# A nanobody against a BolA family regulator

The surface this nanobody covers on its target, a BolA family transcriptional regulator from Gammaproteobacteria, includes an arginine-rich helix, strands mixing acidic and hydrophobic residues, and a long C-terminal loop.

Target: MLKTMLTMKRFQKEIYQSQERINLRDLRRKMINKIKELLSKNLNISELDILDESPNHGGYNGSVTHVKIIVISDDFTELKLLDRHKLVYKAMDTLVSQIHAISIIAKTPYEWSKSNDFQQSPPCGKQN

Starting nanobody: EVQLVESGGGLVQAGGSLRLSCVASGIDFLSPYMAWYRQPPGNERDWVATIGETLTSYADSVKGRFTVSRDNAKNTLYLQMNSLEPEDTATYYCWDNEDRIWGQGTLVTVSS

Predicted starting complex, target first:
């Protein structure tokens, strides 16, 4: 009886923690998809990825606070780096103010074919 | 709880090929943002390759020889390693940035 009750309490705790993880992932993915939708609407995009780097920073609470945007578009042709970033920020509209830090890689398809390197921030701590 | 399990490592001669797999287990799905790292004996863990939903990137030392890919329906990340060299000898780890989880690693030994 008591051993069975303790096993059930551990099982219920594991279910709650798993559901919370799923809910946080869903919320993060909805924000990322919203950014993708705005960028695709406002830019002629060849390739796009948005990497949620928020888990790599202290104070992480499950919300999207740090993103890296890799956007490949002919719209960047002949634009200097600052102007490319302004175009991306304009395309994101009001979402820019909701994200603490935005790192942008903005290249044309030609430039990307010549240099296609991006790297996530180093992992914080090891769990294994 | 999410766990990552690498497999496919082993002993291979220089010039050979191996394909590594990383299967996510638990109640969750493969993160949109995954990576491979490797730790040579007695050295630090080094970045190898990153895969997002559409784009990939590679360390200079493996460009043209290694290919990262994913099968989201199977929650599996792959690393195809061709033209292997002795300096590719390492324990290979997959990394899930969203969950901040490492796999347990799979050892690759490349003999001359």
């Amino acid at each position: 009886m008591l051993k069975t009750m303790l096993t059930m309490k551990r099982f219920q705790k594991e279910i709650y923690q798993s559901q919370e993880r799923i809910n946080l992932r869903d919320l993060r993915r909805k924000m990322i998809n919203k950014i993708k939708e705005l960028l695709s609407k406002n830019l002629n995009i060849s390739e796009l990825d948005i990497l949620d780097e928020s888990p790599n920073h202290g104070g992480y609470n499950g919300s999207v606070t740090h993103v890296k945007i890799i956007v490949i578009s002919d719209d960047f042709t002949e634009l200097k780096l600052l102007d490319r970033h302004k175009l991306v920020y304009k395309a994101m509209d009001t979402l820019v103010s909701q994200i603490h830090a935005i790192s942008i890689i903005a290249k044309t398809p030609y430039e990307w074919s010549k240099s296609n390197d991006f790297q996530q921030s180093p992992p914080c701590g090891k769990q294994n | 709880e999410v766990q990552l399990v690498e497999s496919g490592g082993g002993l291979v001669q220089a010039g050979g090929s191996l394909r590594l797999s990383c299967v996510a287990s638990g109640i969750d799905f493969l993160s949109p943002y995954m990576a491979w790292y490797r730790q040579p004996p007695g050295n630090e863990r080094d970045w190898v390759a990153t895969i997002g939903e559409t784009l990939t990137s590679y360390a200079d030392s493996v460009k043209g020889r290694f290919t990262v890919s994913r099968d989201n329906a199977k929650n599996t990340l792959y690393l195809q390693m061709n033209s292997l060299e002795p300096e590719d000898t390492a324990t290979y780890y997959c990394w899930d940035n969203e969950d901040r989880i490492w796999g347990q690693g799979t050892l690759v030994t490349v003999s001359s």

All structures and binding outcomes here are computed, not measured. Numbering runs sequentially along each chain, without an antibody scheme. Changes are always in the binder, and each candidate is built from and compared with the working design, the best so far.

## E53T

Binder E53, in CDR2, forms a salt bridge with target K36 but lies near the like charge of target D49. The candidate is expected to bind on par with the working design and is set aside. Threonine loses the bridge and hydrogen-bonds to D49, so relief from repulsion may offset the lost attraction.

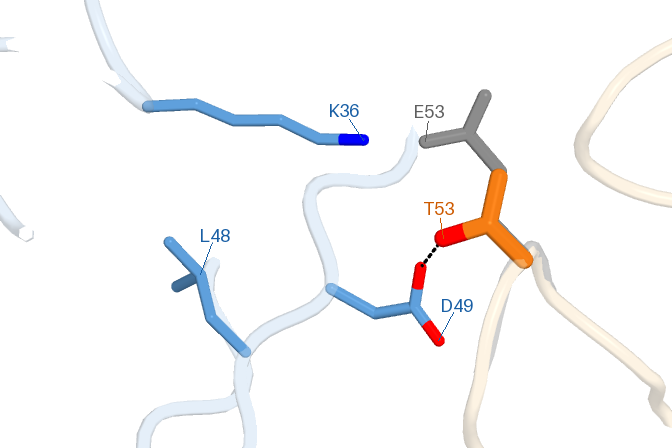
E53T beside target K36 and D49, with the old side chain gray, the new one orange and target residues blue. Only one of the repeated predictions is pictured each time, with dashes for its possible hydrogen bonds; some don't hold up in repeat predictions, and the text doesn't count them.

## D28S + N97V

Binder D28, in CDR1, grazes target R25, while N97, in CDR3, hydrogen-bonds to target N56 and the D52 backbone. The modelled complex appears as stable as before, and neither change is kept. Serine makes no lasting contact and valine rests against target S121, suggesting that the asparagine's bonds are replaceable.

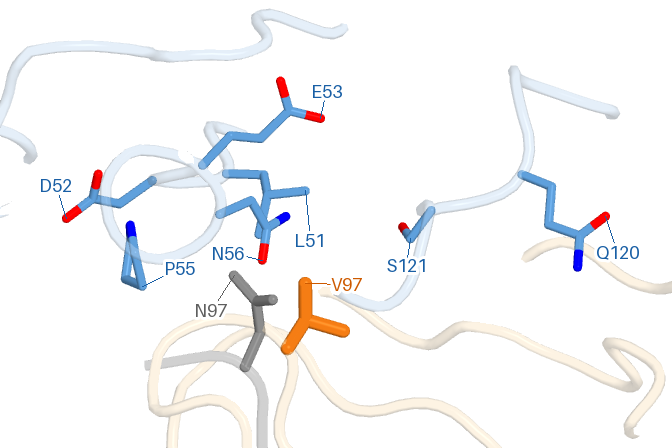
N97V near target D52, N56 and S121.

## P32Y + T54S

Binder P32 lies against target R29, and T54 hydrogen-bonds to target D49 and the L48 backbone. Predicted binding is essentially unchanged, so the working design stands. Serine preserves those bonds, and tyrosine additionally reaches target I32 without evident benefit.

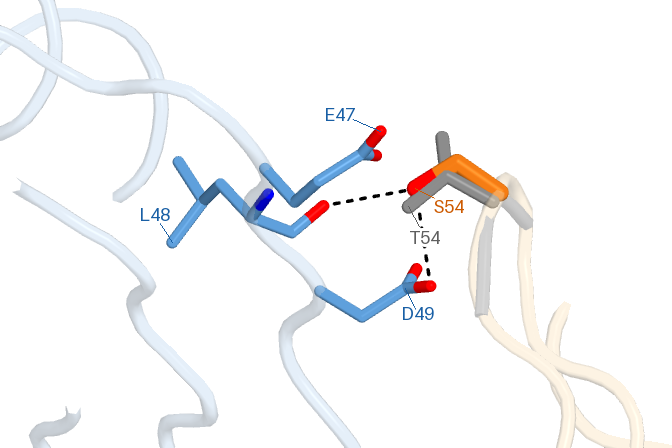
T54S beside target E47, L48 and D49.

## R100Q

Binder R100, in CDR3, leans on target P55 and hydrogen-bonds to its backbone. The predicted hold tightens, and this candidate becomes the working design. Glutamine stays against P55 without the hydrogen bond. The contacts do not explain the gain, though shedding positive charge may help near a target rich in arginine and lysine.

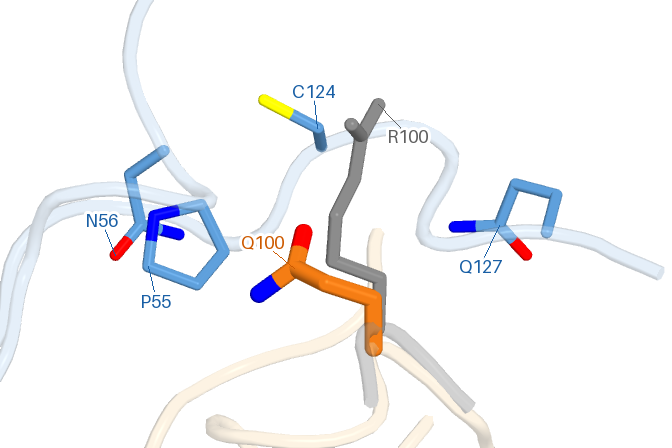
R100Q near target P55, N56 and C124.

## Q100L

Binder Q100 rests on target P55. With leucine there, binding is predicted to loosen, and glutamine stays. Leucine also reaches target R28 and Y60, but binder E98 loses its salt bridge to R28. Extra nonpolar contact may be poor compensation for that charge pair.

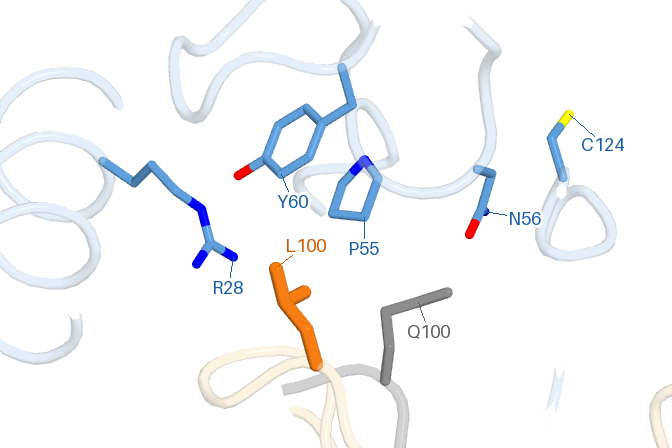
Q100L among target R28, P55 and Y60.

## L55H + Y58F

Binder L55, in CDR2, nestles against target E47, D49, I70 and W112, while Y58 only brushes target D117. The modelled complex appears far less stable, and the pair is dropped. No reliable binding arrangement emerges. Polar histidine may suit the leucine's partly hydrophobic seat poorly, although neither change is tested alone.

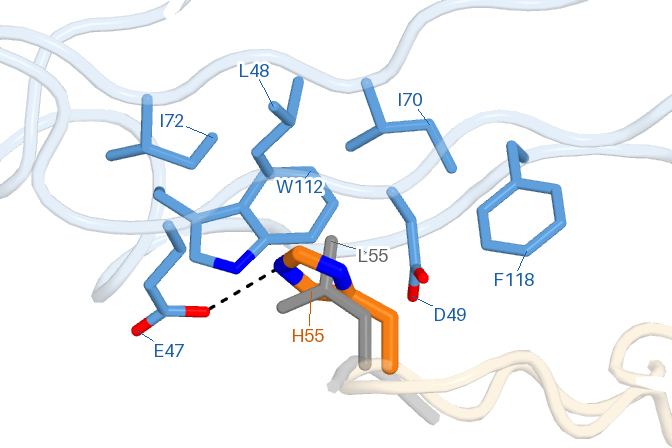
L55H with target E47, D49, I70 and W112.

## L30S + L55P

Binder L30 skims target R29, and L55 supplements its packing with a backbone hydrogen bond to target D49. Predicted binding is severely impaired, and both leucines stay. The model cannot place this candidate with confidence. Proline lacks a backbone NH and could disrupt pairing with the target strand, though L30S may contribute.

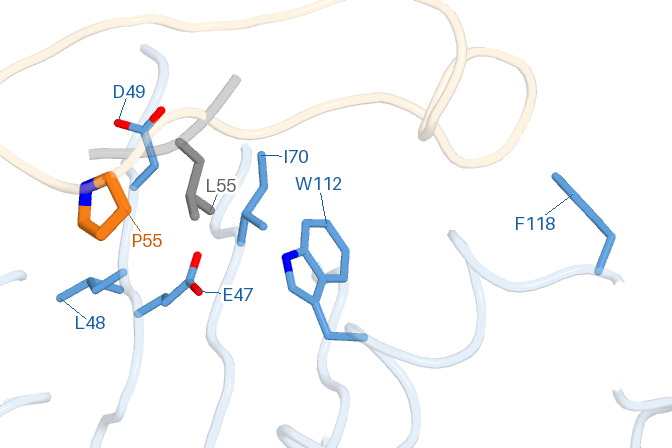
L55P near target D49, I70 and W112.

## T54S + Q100R

Binder T54 bonds to target L48 and D49, and Q100 touches target P55. The predicted hold is looser, so neither change is retained. Serine now bonds to target E47, keeping its backbone link to D49, while arginine bonds to target N56 and the K126 backbone. Since T54S was tolerated alongside P32Y, the restored charge is the likelier cause.

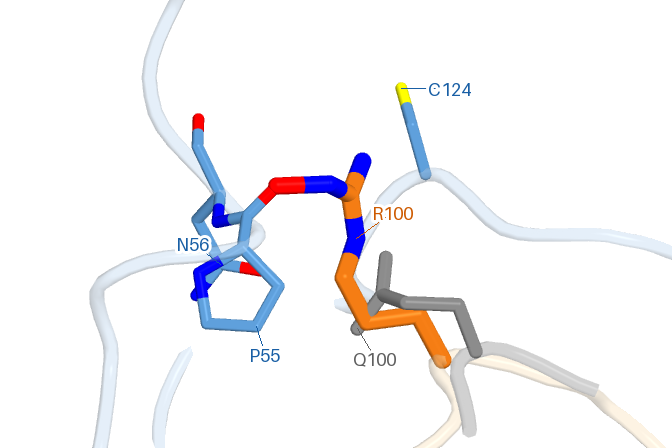
Q100R beside target P55, N56 and C124.

## Y33V + N97R

Binder Y33, in CDR1, covers target D49, I50 and L51, and N97 bonds to target D52 and N56. This candidate is predicted to bind more loosely and is discarded. Arginine bonds to target N56, Q120 and S121, but valine reaches only L51. Lost aromatic coverage or added charge could be responsible.

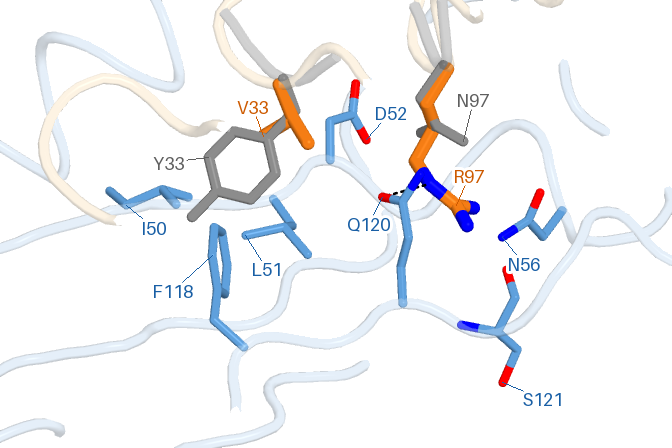
Y33V + N97R near target L51, N56, Q120 and S121.

## W95T + Q100K

Binder W95, in CDR3, lies on target P123, and Q100 on target P55. The computed complex appears less stable, leaving the working design in place. Both contacts persist and lysine adds target C124, but binder Y37 parts from P123. Weaker aromatic packing on proline and renewed positive charge are both plausible costs.

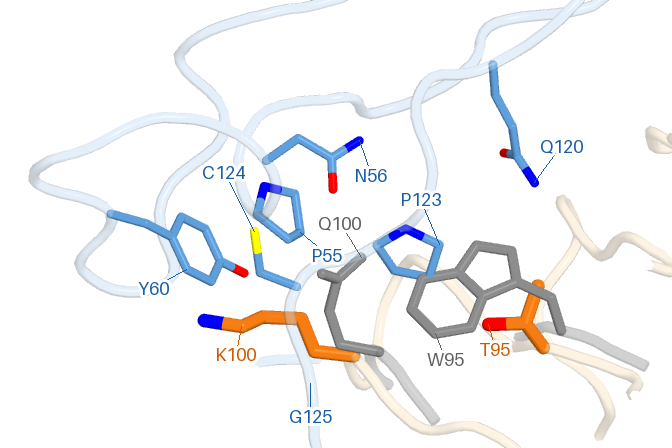
W95T + Q100K with target P55, P123 and C124.

## Y33W + T54A

Binder Y33 spans target D49 to L51, while the T54 hydroxyl serves as a hydrogen-bond partner along the same strand. Predicted binding improves, and both changes enter the working design. Tryptophan spreads over target L51, D52, E53 and Q120, and alanine keeps only the backbone bond to D49. The broader ring probably helps, although its effect is not isolated, and the hydroxyl seems dispensable here.

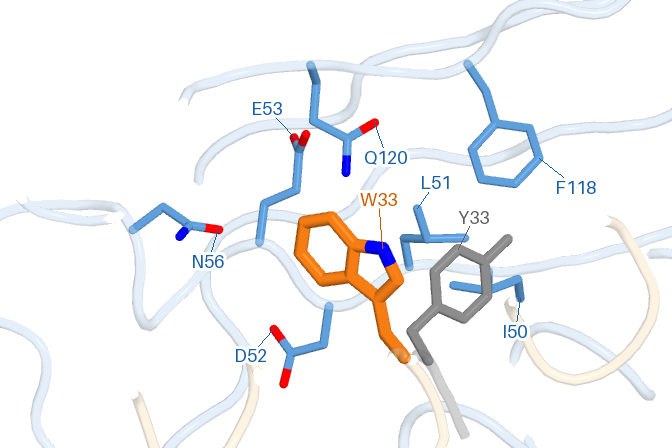
Y33W against target L51, D52, E53 and Q120.

## T50I + T56V

In CDR2, binder T50 meets target F118, and T56 lightly touches target N116 and F118. The modelled hold loosens, and both threonines remain. Isoleucine contacts target P122 instead, valine finds no regular partner, and binder W33 slips off target D52, E53 and Q120. The more hydrophobic pair may disturb how the target's loop sits.

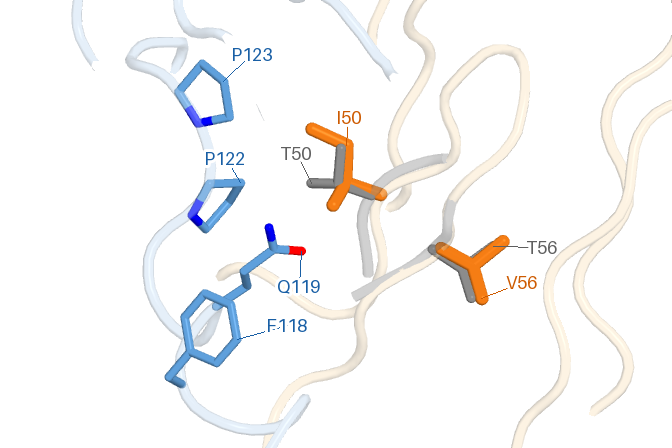
T50I + T56V near target F118 and P122.

## G52D + T56S

Binder G52 makes glancing contact with target D49, as T56 does with target N116 and F118. Binding is predicted to be far looser, and the pair is rejected. No dependable complex is modelled. Aspartate would crowd a negative charge against D49, a likely liability, though the serine's share is unknown.

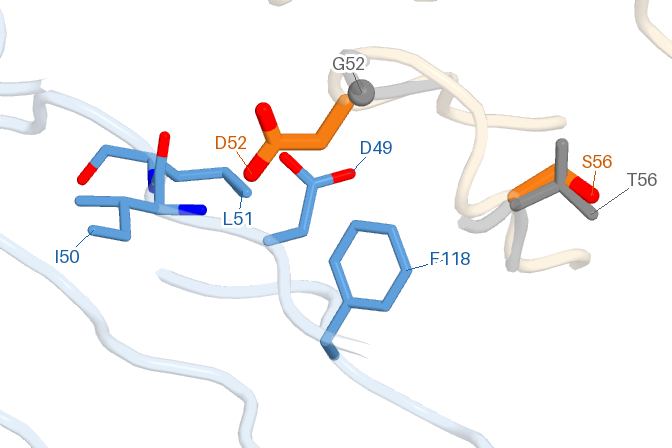
G52D + T56S laid onto the earlier design's pose, near target D49 and F118.

## G52A + S57F

Binder G52 sits just off target D49, while S57 touches target F118 and bonds to the N116 and F118 backbones. The modelled complex appears more stable, and both changes are carried forward. Alanine settles against D49, and phenylalanine joins target I70, W112 and F118. Binder Y37 and W47 also gain contacts with the target's loop. Burying hydrophobic surface plausibly outweighs the lost bonds, but the credit belongs to the pair.

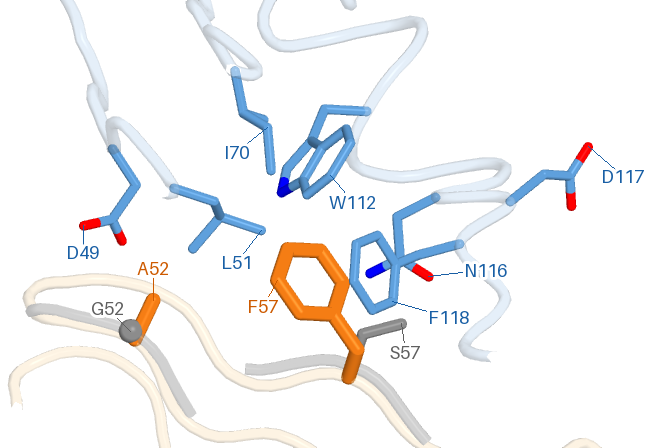
G52A + S57F with target D49, I70, W112 and F118.

## Q100V + I101Y

Binder Q100 rests on target P55 and now pairs backbones with target K126, while I101 grazes target K126 and N128. Predicted binding is greatly impaired, so the working design is kept. Valine retains P55 but loses the pairing, tyrosine scarcely reaches N128, and binder E98 stops packing against target R28. CDR3 may fit less well, though these shifts hardly explain so large a loss.

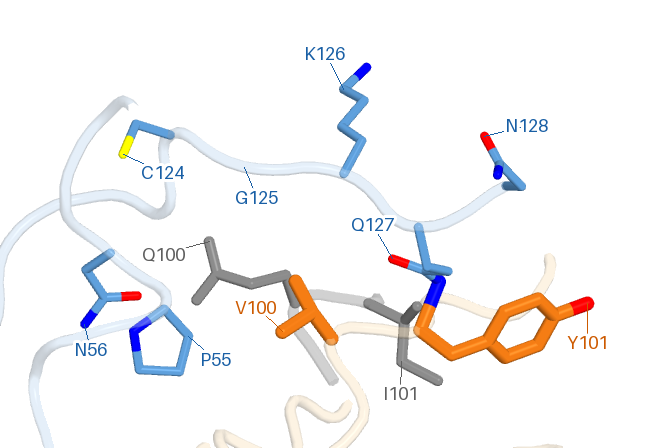
Q100V + I101Y near target P55, K126 and N128.

## T50R + N97I

Binder T50 touches target F118 and hydrogen-bonds to target Q120, while N97 bonds to target N56. The predicted hold is much looser, and neither change is adopted. The model finds no trustworthy placement. Since valine was tolerated at 97 in an earlier pair, suspicion falls on a long, charged arginine crowding the space at 50.

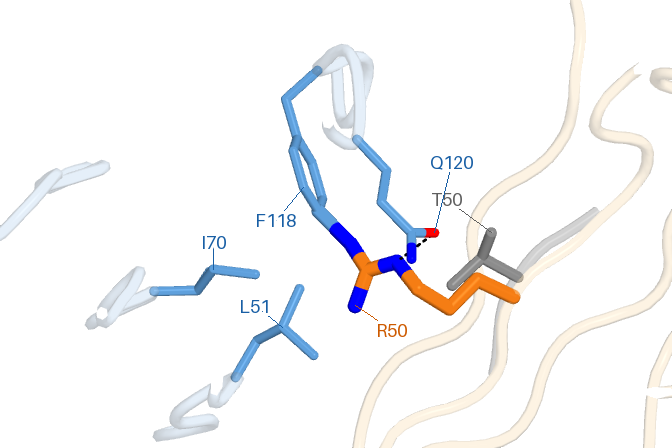
T50R among target L51, I70, F118 and Q120.

## The final design

The best design carries Y33W + G52A + T54A + S57F + R100Q. It is predicted to bind far better than the start, with a confidently modelled interface.

Final nanobody: EVQLVESGGGLVQAGGSLRLSCVASGIDFLSPWMAWYRQPPGNERDWVATIAEALTFYADSVKGRFTVSRDNAKNTLYLQMNSLEPEDTATYYCWDNEDQIWGQGTLVTVSS

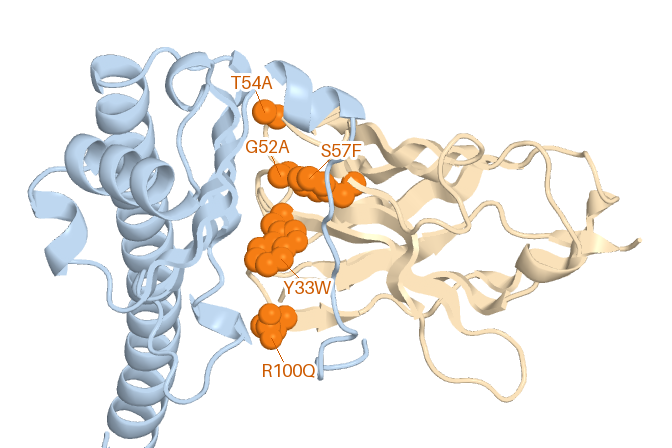
The whole final complex, target pale blue and binder pale orange, with side chains that differ from the start as orange spheres.

## What this target wants

The predictions favor a CDR2 whose backbone, at binder positions 53 to 55, bonds to target D49, with small uncharged residues at 52 and 54 and threonine at 50. They favor hydrophobic packing around it: leucine at 55 against target I70, phenylalanine at 57 among target I70, W112 and F118, and tryptophan at 33 over target L51 and Q120. Most of these preferences come from paired changes.

Elsewhere, the favored design keeps binder E98 paired with target R28 and R29, and aromatic binder residues Y37, W47, W95 and W102 along the target's C-terminal loop. Neutral, polar glutamine fares best at 100.

The predictions argue against basic or aliphatic residues at 100 and, less directly, against histidine or proline at 55, an acid at 52, bulk at 50 and smaller side chains at 33 or 95.